A tryptophan sits among phenylalanines and prolines on the surface of our target, a STAS/SEC14 domain-containing protein from Chloroflexi bacterium RBG_13_60_9. Beside this hydrophobic patch runs an arginine-rich loop, and a 63-residue minibinder lays two helices across the site. Everything said here about structures and binding comes from computed predictions, not measurements.

Target: MDQRELMITMEEKPNYLYVYTSGIRTRDTVKEITMKVFTAALEKHLSKVLIDIRDLNGLFGFLDIYFFVTEVLKDLHGKGVDQVAVIDIRRSPRPSWFLEPVAQHRGFNFRVFAEDESARKWLSG

Starting binder: SVEEKRARFEEVMRAFVPALRERRREGESEDEEEEDEAELLSELDGQGLYTLAELRALLRRFQ

Co-folded model of the target and the binder:
Amino acid sequence: MDQRELMITMEEKPNYLYVYTSGIRTRDTVKEITMKVFTAALEKHLSKVLIDIRDLNGLFGFLDIYFFVTEVLKDLHGKGVDQVAVIDIRRSPRPSWFLEPVAQHRGFNFRVFAEDESARKWLSG
Amino acid sequence: SVEEKRARFEEVMRAFVPALRERRREGESEDEEEEDEAELLSELDGQGLYTLAELRALLRRFQ
């Protein structure tokens, strides 16, 4: 088996879609992950997503976050997913932690957490 | 075009500078803010539209 750059696994939970992903984070892979996750959540009639990106590596800077919110998420507004909890490594510089305020200013309910329990509690509330 | 790049620059600054400041008010350490700010400036500097000195001046205007 050669090196695999992107892996996405999904598990349906009672009230949310659980997603784990690993590999190299780029604009293309992030777009692929997002489209697959939103499609799966909508097909399963789940309005909430928990996605663990702690094993997504590679450079994904502020300009990439801006691209993601303005070009990838724009077509997903109002499609039925109304909460996305992202689990990521807490360190700086890690621009993904700015996803939350940038996305929220554009009407997307994303939040970033350092660990599973906090994310699940937010999705429950 | 240059006009499109300038407009995107301002959009990016408008999107992230308030967020950097809000993170400081929420208890992010001064060191963490400095690292994130440096990364943002480095990314913008790499676009080649402004010098680093000009970027720092613009950053102050969005405080």

Each variant mutates the baseline, the best binder so far, and is compared with it.

## Variant 1: Both helices

Q: Binder Arg8, without a steady contact, goes to Glu; Ala19, on target Phe98 and Pro101, to Thr; and Glu35, on target Ser92, to Gln. Glu43, hydrogen-bonded to the target backbone at Phe62 and Leu63, goes to Lys. Is tighter binding predicted?

A: No, weaker, and no reliable pose emerges. Losing the backbone bonds may matter, but no mutation is isolated.

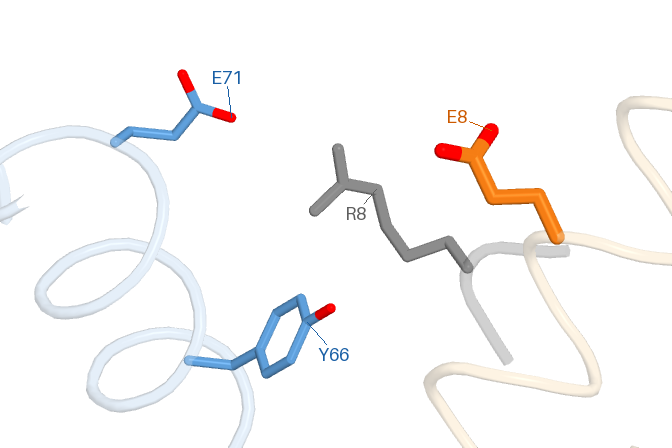
Arg8 to Glu, overlaid on the earlier pose, with the old side chain gray, the new orange, and target Tyr66 and Glu71 blue. In every panel, a dashed line is a polar contact in that particular model; some don't hold up in repeat predictions, and the text doesn't count them.

## Variant 2: A ring at 36

Q: Binder Asp36 hydrogen-bonds to target Ser92 and touches Phe98. Could Asp36 to Phe cost some grip?

A: Yes, the predicted grip loosens, and the binder's placement becomes uncertain. A bulky ring that cannot make that hydrogen bond probably suits this spot poorly.

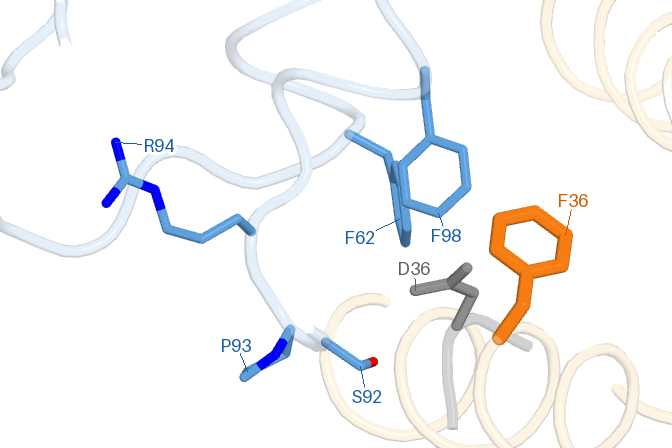
Asp36 to Phe, with target Phe62, Ser92 and Phe98.

## Variant 3: Two glutamates

Q: Binder Glu11 hydrogen-bonds to target Tyr66, while Glu39 lies against target Phe62 and Pro93. Do Glu11 to Arg and Glu39 to Asp weaken or strengthen the association?

A: They weaken the predicted association, leaving no dependable pose. Either the reversed charge or the shortened reach could be responsible.

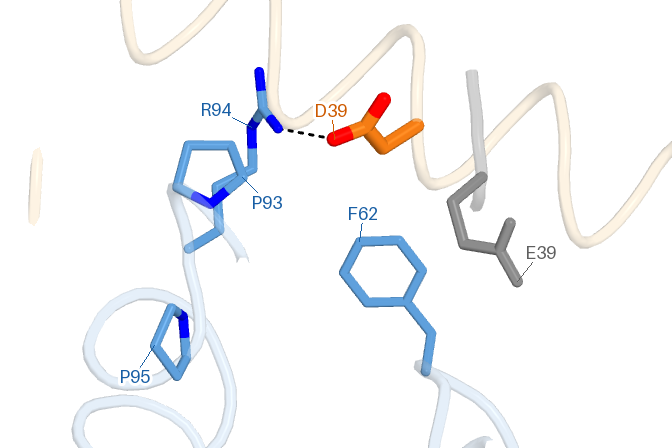
Glu39 to Asp, with target Phe62 and Pro93.

## Variant 4: Fewer charges

Q: Binder Ala15, on target Tyr66, goes to Val; Arg23, bonded to target Trp97's backbone, to Phe; Glu28, an unengaged loop residue, to Asn; and backbone-binding Glu43 to Gln. Does this variant bind more tightly?

A: No, less tightly in the prediction, with no trustworthy pose. Disturbed hydrogen bonds from positions 23 and 43 are plausible causes.

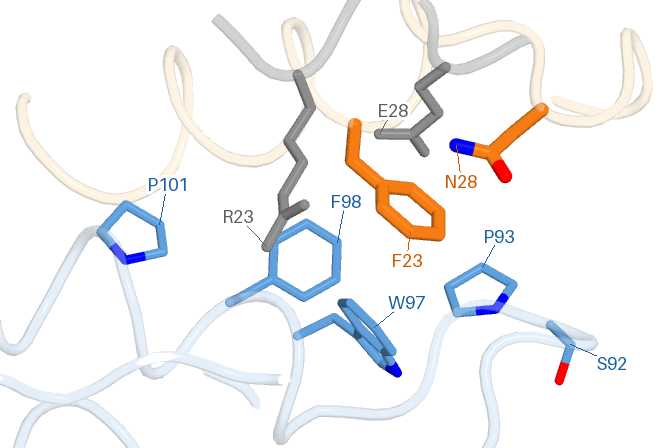
Arg23 to Phe and Glu28 to Asn, with target Trp97 and Phe98.

## Variant 5: Methionine by the loop

Q: Binder Glu32 rests against target Ser92. Could Glu32 to Met loosen the grip?

A: No, the predicted grip tightens greatly, and this becomes the baseline. Met32 has no steady target contact, yet distant binder Arg8 now touches target Phe67, hydrogen-bonds to Thr70 and forms a salt bridge with Glu71. Binder Phe16 leaves target Ile65, Tyr66 and Val102. The interface seems to resettle, though contacts at 32 do not explain why.

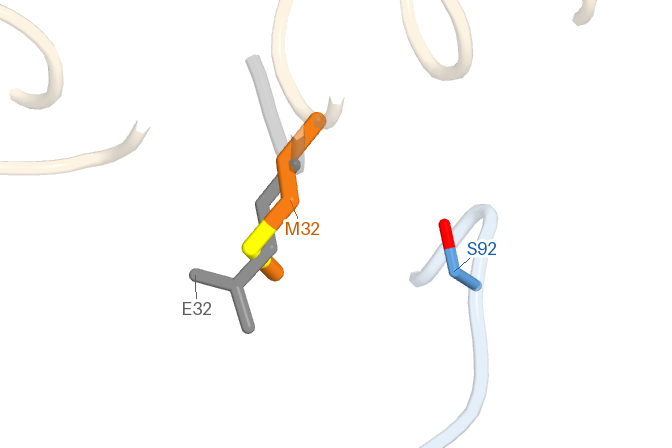
Glu32 to Met, with target Ser92.

## Variant 6: Positions 9 and 36

Q: Binder Phe9 now touches target Leu63 and Phe67, while Asp36 touches target Phe62 and hydrogen-bonds to Trp97. Do Phe9 to Ile and Asp36 to Gln weaken or strengthen the association?

A: They strengthen the modelled association, and both carry forward. Ile9 only grazes target Leu63, and Gln36 keeps the bond to Trp97. Its longer side chain may reach the ring nitrogen more comfortably, though either mutation could deserve the credit.

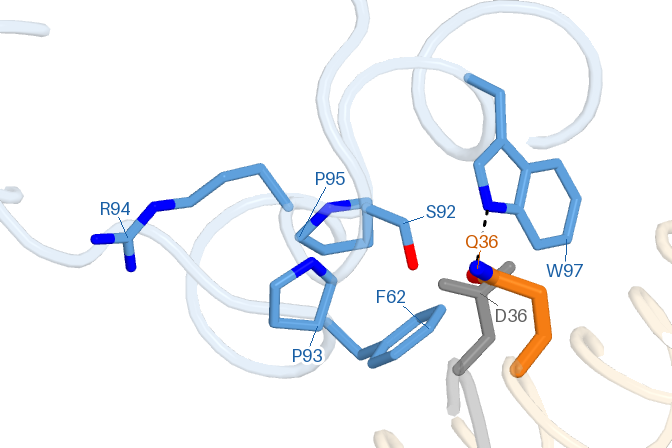
Asp36 to Gln, with target Phe62, Ser92 and Trp97.

## Variant 7: Redistributing bulk

Q: Binder Val12, among target Phe62, Leu63, Tyr66 and Phe98, goes to Leu; Arg23, on target Trp97, to Gln; Glu35, bonded to target Ser92, to Arg; and Leu40, on target Phe62, to Val. Is binding tighter?

A: No, predicted binding is far weaker. The pose shifts, Leu12 meets target Phe62 and Val102, and binder Gln36 loses its bond to Trp97. Perhaps leucine overfills valine's niche, but the other mutations may contribute.

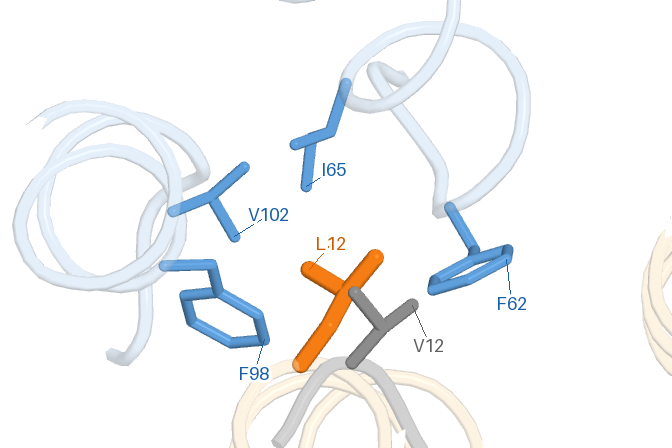
Val12 to Leu, with the old binder overlaid on the new pose beside target Phe62, Phe98 and Val102.

## Variant 8: Around the tryptophan

Q: Binder Phe16, on target Phe62, Trp97 and Phe98, goes to Tyr; Leu20, also on Trp97, to Met; unengaged Met32 back to Glu; and Glu35, bonded to target Ser92, to Arg. Could this cost some grip?

A: No, the computed grip tightens, and all four join the baseline. Tyr16 and Met20 keep their aromatic partners. Glu32 touches target Arg91 and bonds to Ser92's backbone, Arg35 leans on Ser92, and binder Arg23 gains a bond to target Arg90's backbone. A better hold on the loop may explain the gain, which cannot be assigned to one mutation.

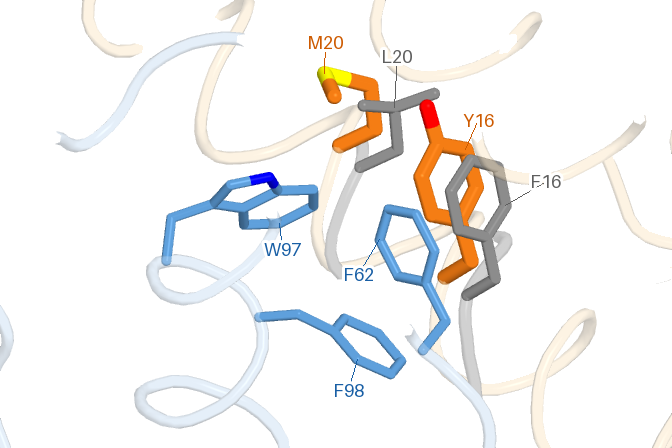
Phe16 to Tyr and Leu20 to Met, with target Phe62, Trp97 and Phe98.

## Variant 9: More aromatic rings

Q: Among binder residues touching that loop, Arg23 goes to Tyr, Glu32 to Lys and Arg35 to Phe. Leu40, on target Phe62, goes to Phe. Does the association weaken or strengthen?

A: It weakens sharply in the prediction. The rings all find contacts, but the bonds to the target backbone at Arg90 and Ser92 vanish. The positive loop may also repel Lys32.

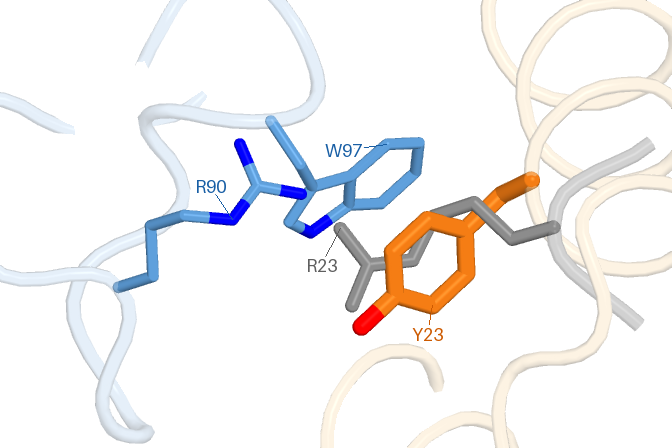
Arg23 to Tyr, with target Arg90 and Trp97.

## Variant 10: A ring at 47

Q: Binder Gln47 touches target Leu63. Does the Gln47 to Phe variant bind more tightly than the baseline?

A: No, it is predicted to bind less tightly. Phe47 still touches Leu63, but binder Val12 loses target Phe62 and Phe98. Bulk at the edge may disturb the central packing.

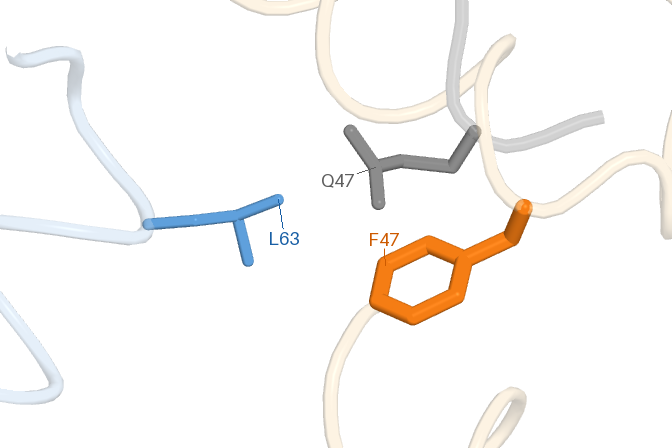
Gln47 to Phe, with target Leu63.

## Variant 11: A shorter acid at 32

Q: Binder Glu32 reaches target Arg91 and Ser92. Could Glu32 to Asp cost some grip?

A: No, the predicted grip stays about the same, and the baseline keeps Glu32. Asp32 loses steady contact and binder Arg23 loses its backbone bond, while binder Glu39 gains a bond to target Ser92. These loop contacts appear replaceable.

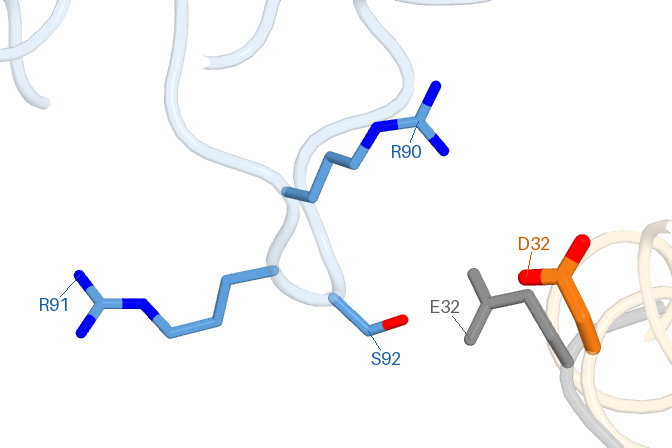
Glu32 to Asp, with target Arg90, Arg91 and Ser92.

## Variant 12: Rings on the first helix

Q: Binder Ile9 brushes target Leu63, and Ala15 touches target Phe98. Do Ile9 to Tyr and Ala15 to Phe weaken or strengthen the association?

A: They weaken the computed association. Tyr9 meets Leu63, and Phe15 spreads over target Tyr66, Phe98, Pro101, Val102 and His105. However, binder Ala19 loses target Trp97 and Phe98, and Val12 loses target Phe62. The rings may prop the helix away.

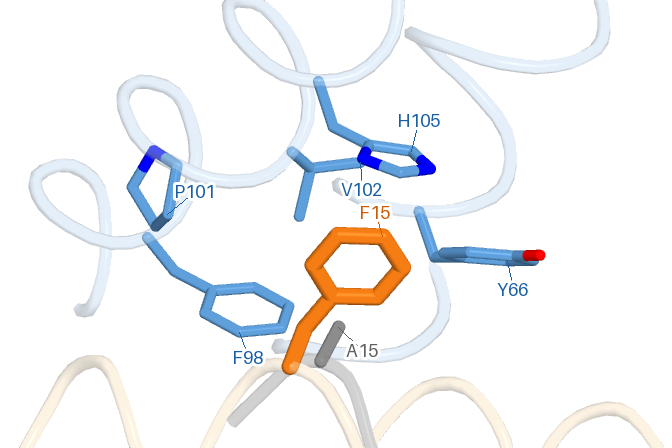
Ala15 to Phe, with target Tyr66, Phe98 and His105.

## Variant 13: Reversing charges

Q: Binder Glu32 bonds to the target backbone at Ser92, and Glu43 at Phe62 and Leu63. With Glu32 to Arg and Glu43 to Lys, is binding tighter?

A: No, predicted binding is far weaker, without a credible pose. Target Phe62 and Leu63 begin a helix, where exposed backbone NH groups favor an acceptor, which lysine's side chain lacks. Repulsion between Arg32 and the loop could also contribute.

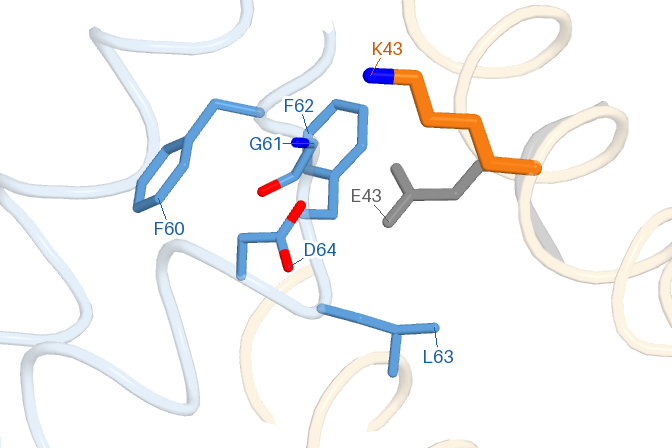
Glu43 to Lys, overlaid on the earlier pose, with target Gly61, Phe62, Leu63 and Asp64.

## Variant 14: Changing shapes

Q: Binder Glu11, bonded to target Tyr66, goes to Val; Met20, on target Trp97, to Tyr; loop-binding Glu32 to Asp; and Gln36, bonded to Trp97, to Thr. Could the grip suffer?

A: Yes, the modelled grip loosens. Val11, Tyr20 and Thr36 still touch those partners, but the hydrogen bonds to Tyr66 and Trp97 disappear. That loss is a plausible cause, since Asp32 alone changes little.

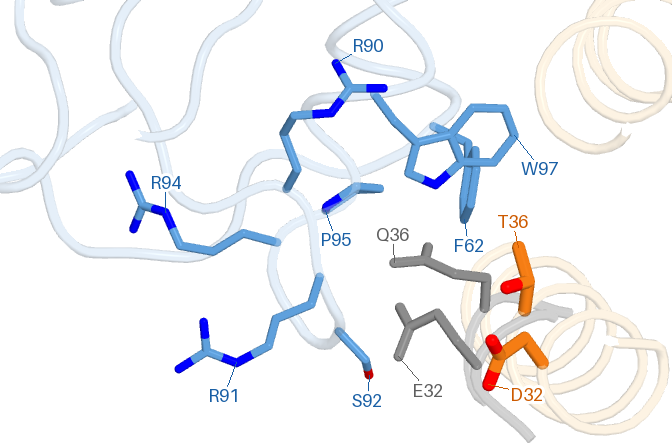
Gln36 to Thr and Glu32 to Asp, with target Arg91, Ser92 and Trp97.

## Variant 15: Facing the aromatics

Q: Beside target Tyr66, binder Arg8 goes to Ile and Glu11 to Asp. Beside target Trp97, binder Tyr16 goes to Phe and Gln36 to Glu. Does the association weaken or strengthen?

A: The prediction shows no clear change, so the baseline stays. Some packing is lost, but Asp11 bonds to Tyr66, and Glu36 to Trp97 and the backbone of target Ser92. Preserving these acceptors may be what counts.

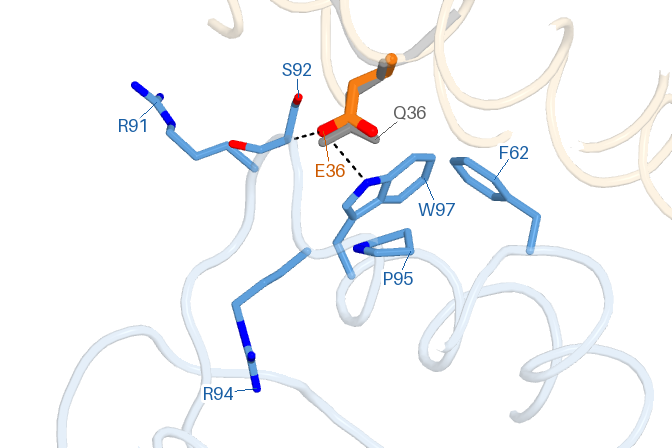
Gln36 to Glu, with target Ser92 and Trp97.

## Variant 16: Beside the prolines

Q: Binder Ala19 touches target Trp97, Phe98 and Pro101, and Glu39 touches target Pro93. Do Ala19 to Val and Glu39 to Gln tighten binding?

A: No, predicted binding weakens. Gln39 adds a bond to Pro93's backbone, but Val19 loses Phe98, and binder Val12 loses target Phe62 and Leu63. Valine may crowd position 19, though its effect is not isolated.

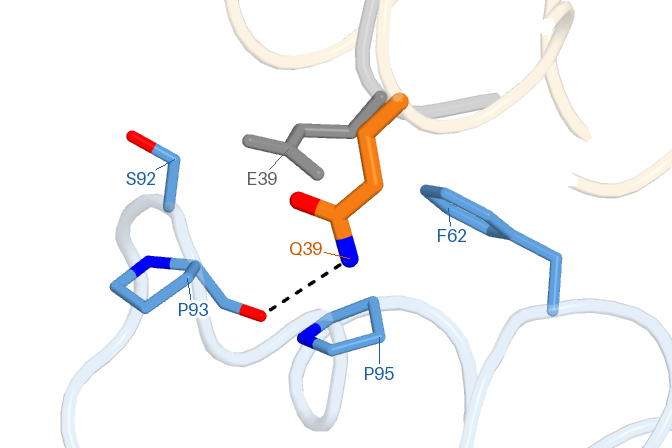
Glu39 to Gln, with target Phe62 and Pro93.

## Variant 17: A shorter acid at 11

Q: Binder Glu11 hydrogen-bonds to target Tyr66. Could Glu11 to Asp alone cost some grip?

A: No, the expected grip is about as before, and Glu11 stays. Asp11 touches Tyr66 without the hydrogen bond, suggesting that this bond is dispensable.

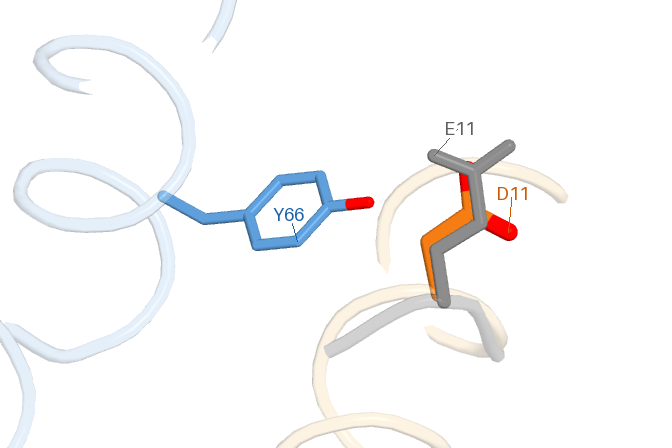
Glu11 to Asp, with target Tyr66.

## What this target wants

The best design is variant 8, predicted to bind far better than the start. It carries Phe9 to Ile, Phe16 to Tyr, Leu20 to Met, Glu35 to Arg and Asp36 to Gln.

Final binder: SVEEKRARIEEVMRAYVPAMRERRREGESEDEEERQEAELLSELDGQGLYTLAELRALLRRFQ

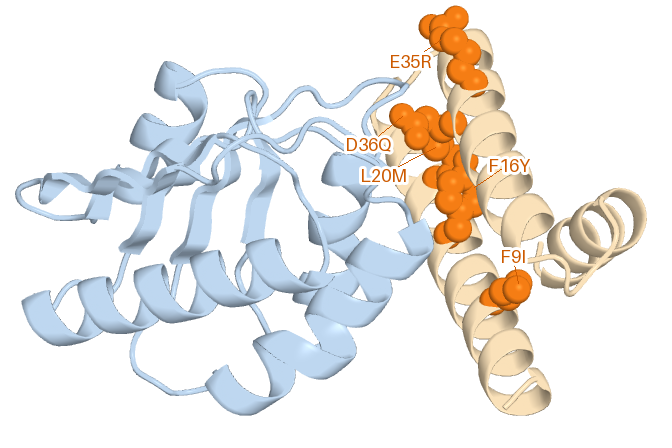
The final complex, with the target pale blue, the binder pale orange, and side chains that differ from the start as orange spheres.

The predictions favor a first helix lying close against target Phe62, Trp97 and Phe98, with compact Val12, Ala15 and Ala19, an aromatic ring at 16 and a flexible hydrophobic residue at 20. On the second helix, they favor Gln or Glu at 36 to bond with target Trp97, Leu40 against target Phe62, and Glu43 capping the target helix at Phe62 and Leu63. Binder position 11 accepts either acid, and 32 accepts either acid or, in an earlier background, Met.

They disfavor Phe at binder positions 36 and 47, each tested alone. With less certainty, because the mutations come in groups, they also disfavor positive charges at 32 and 43 and extra bulk at 12, 15 and 19, even where that bulk adds contacts.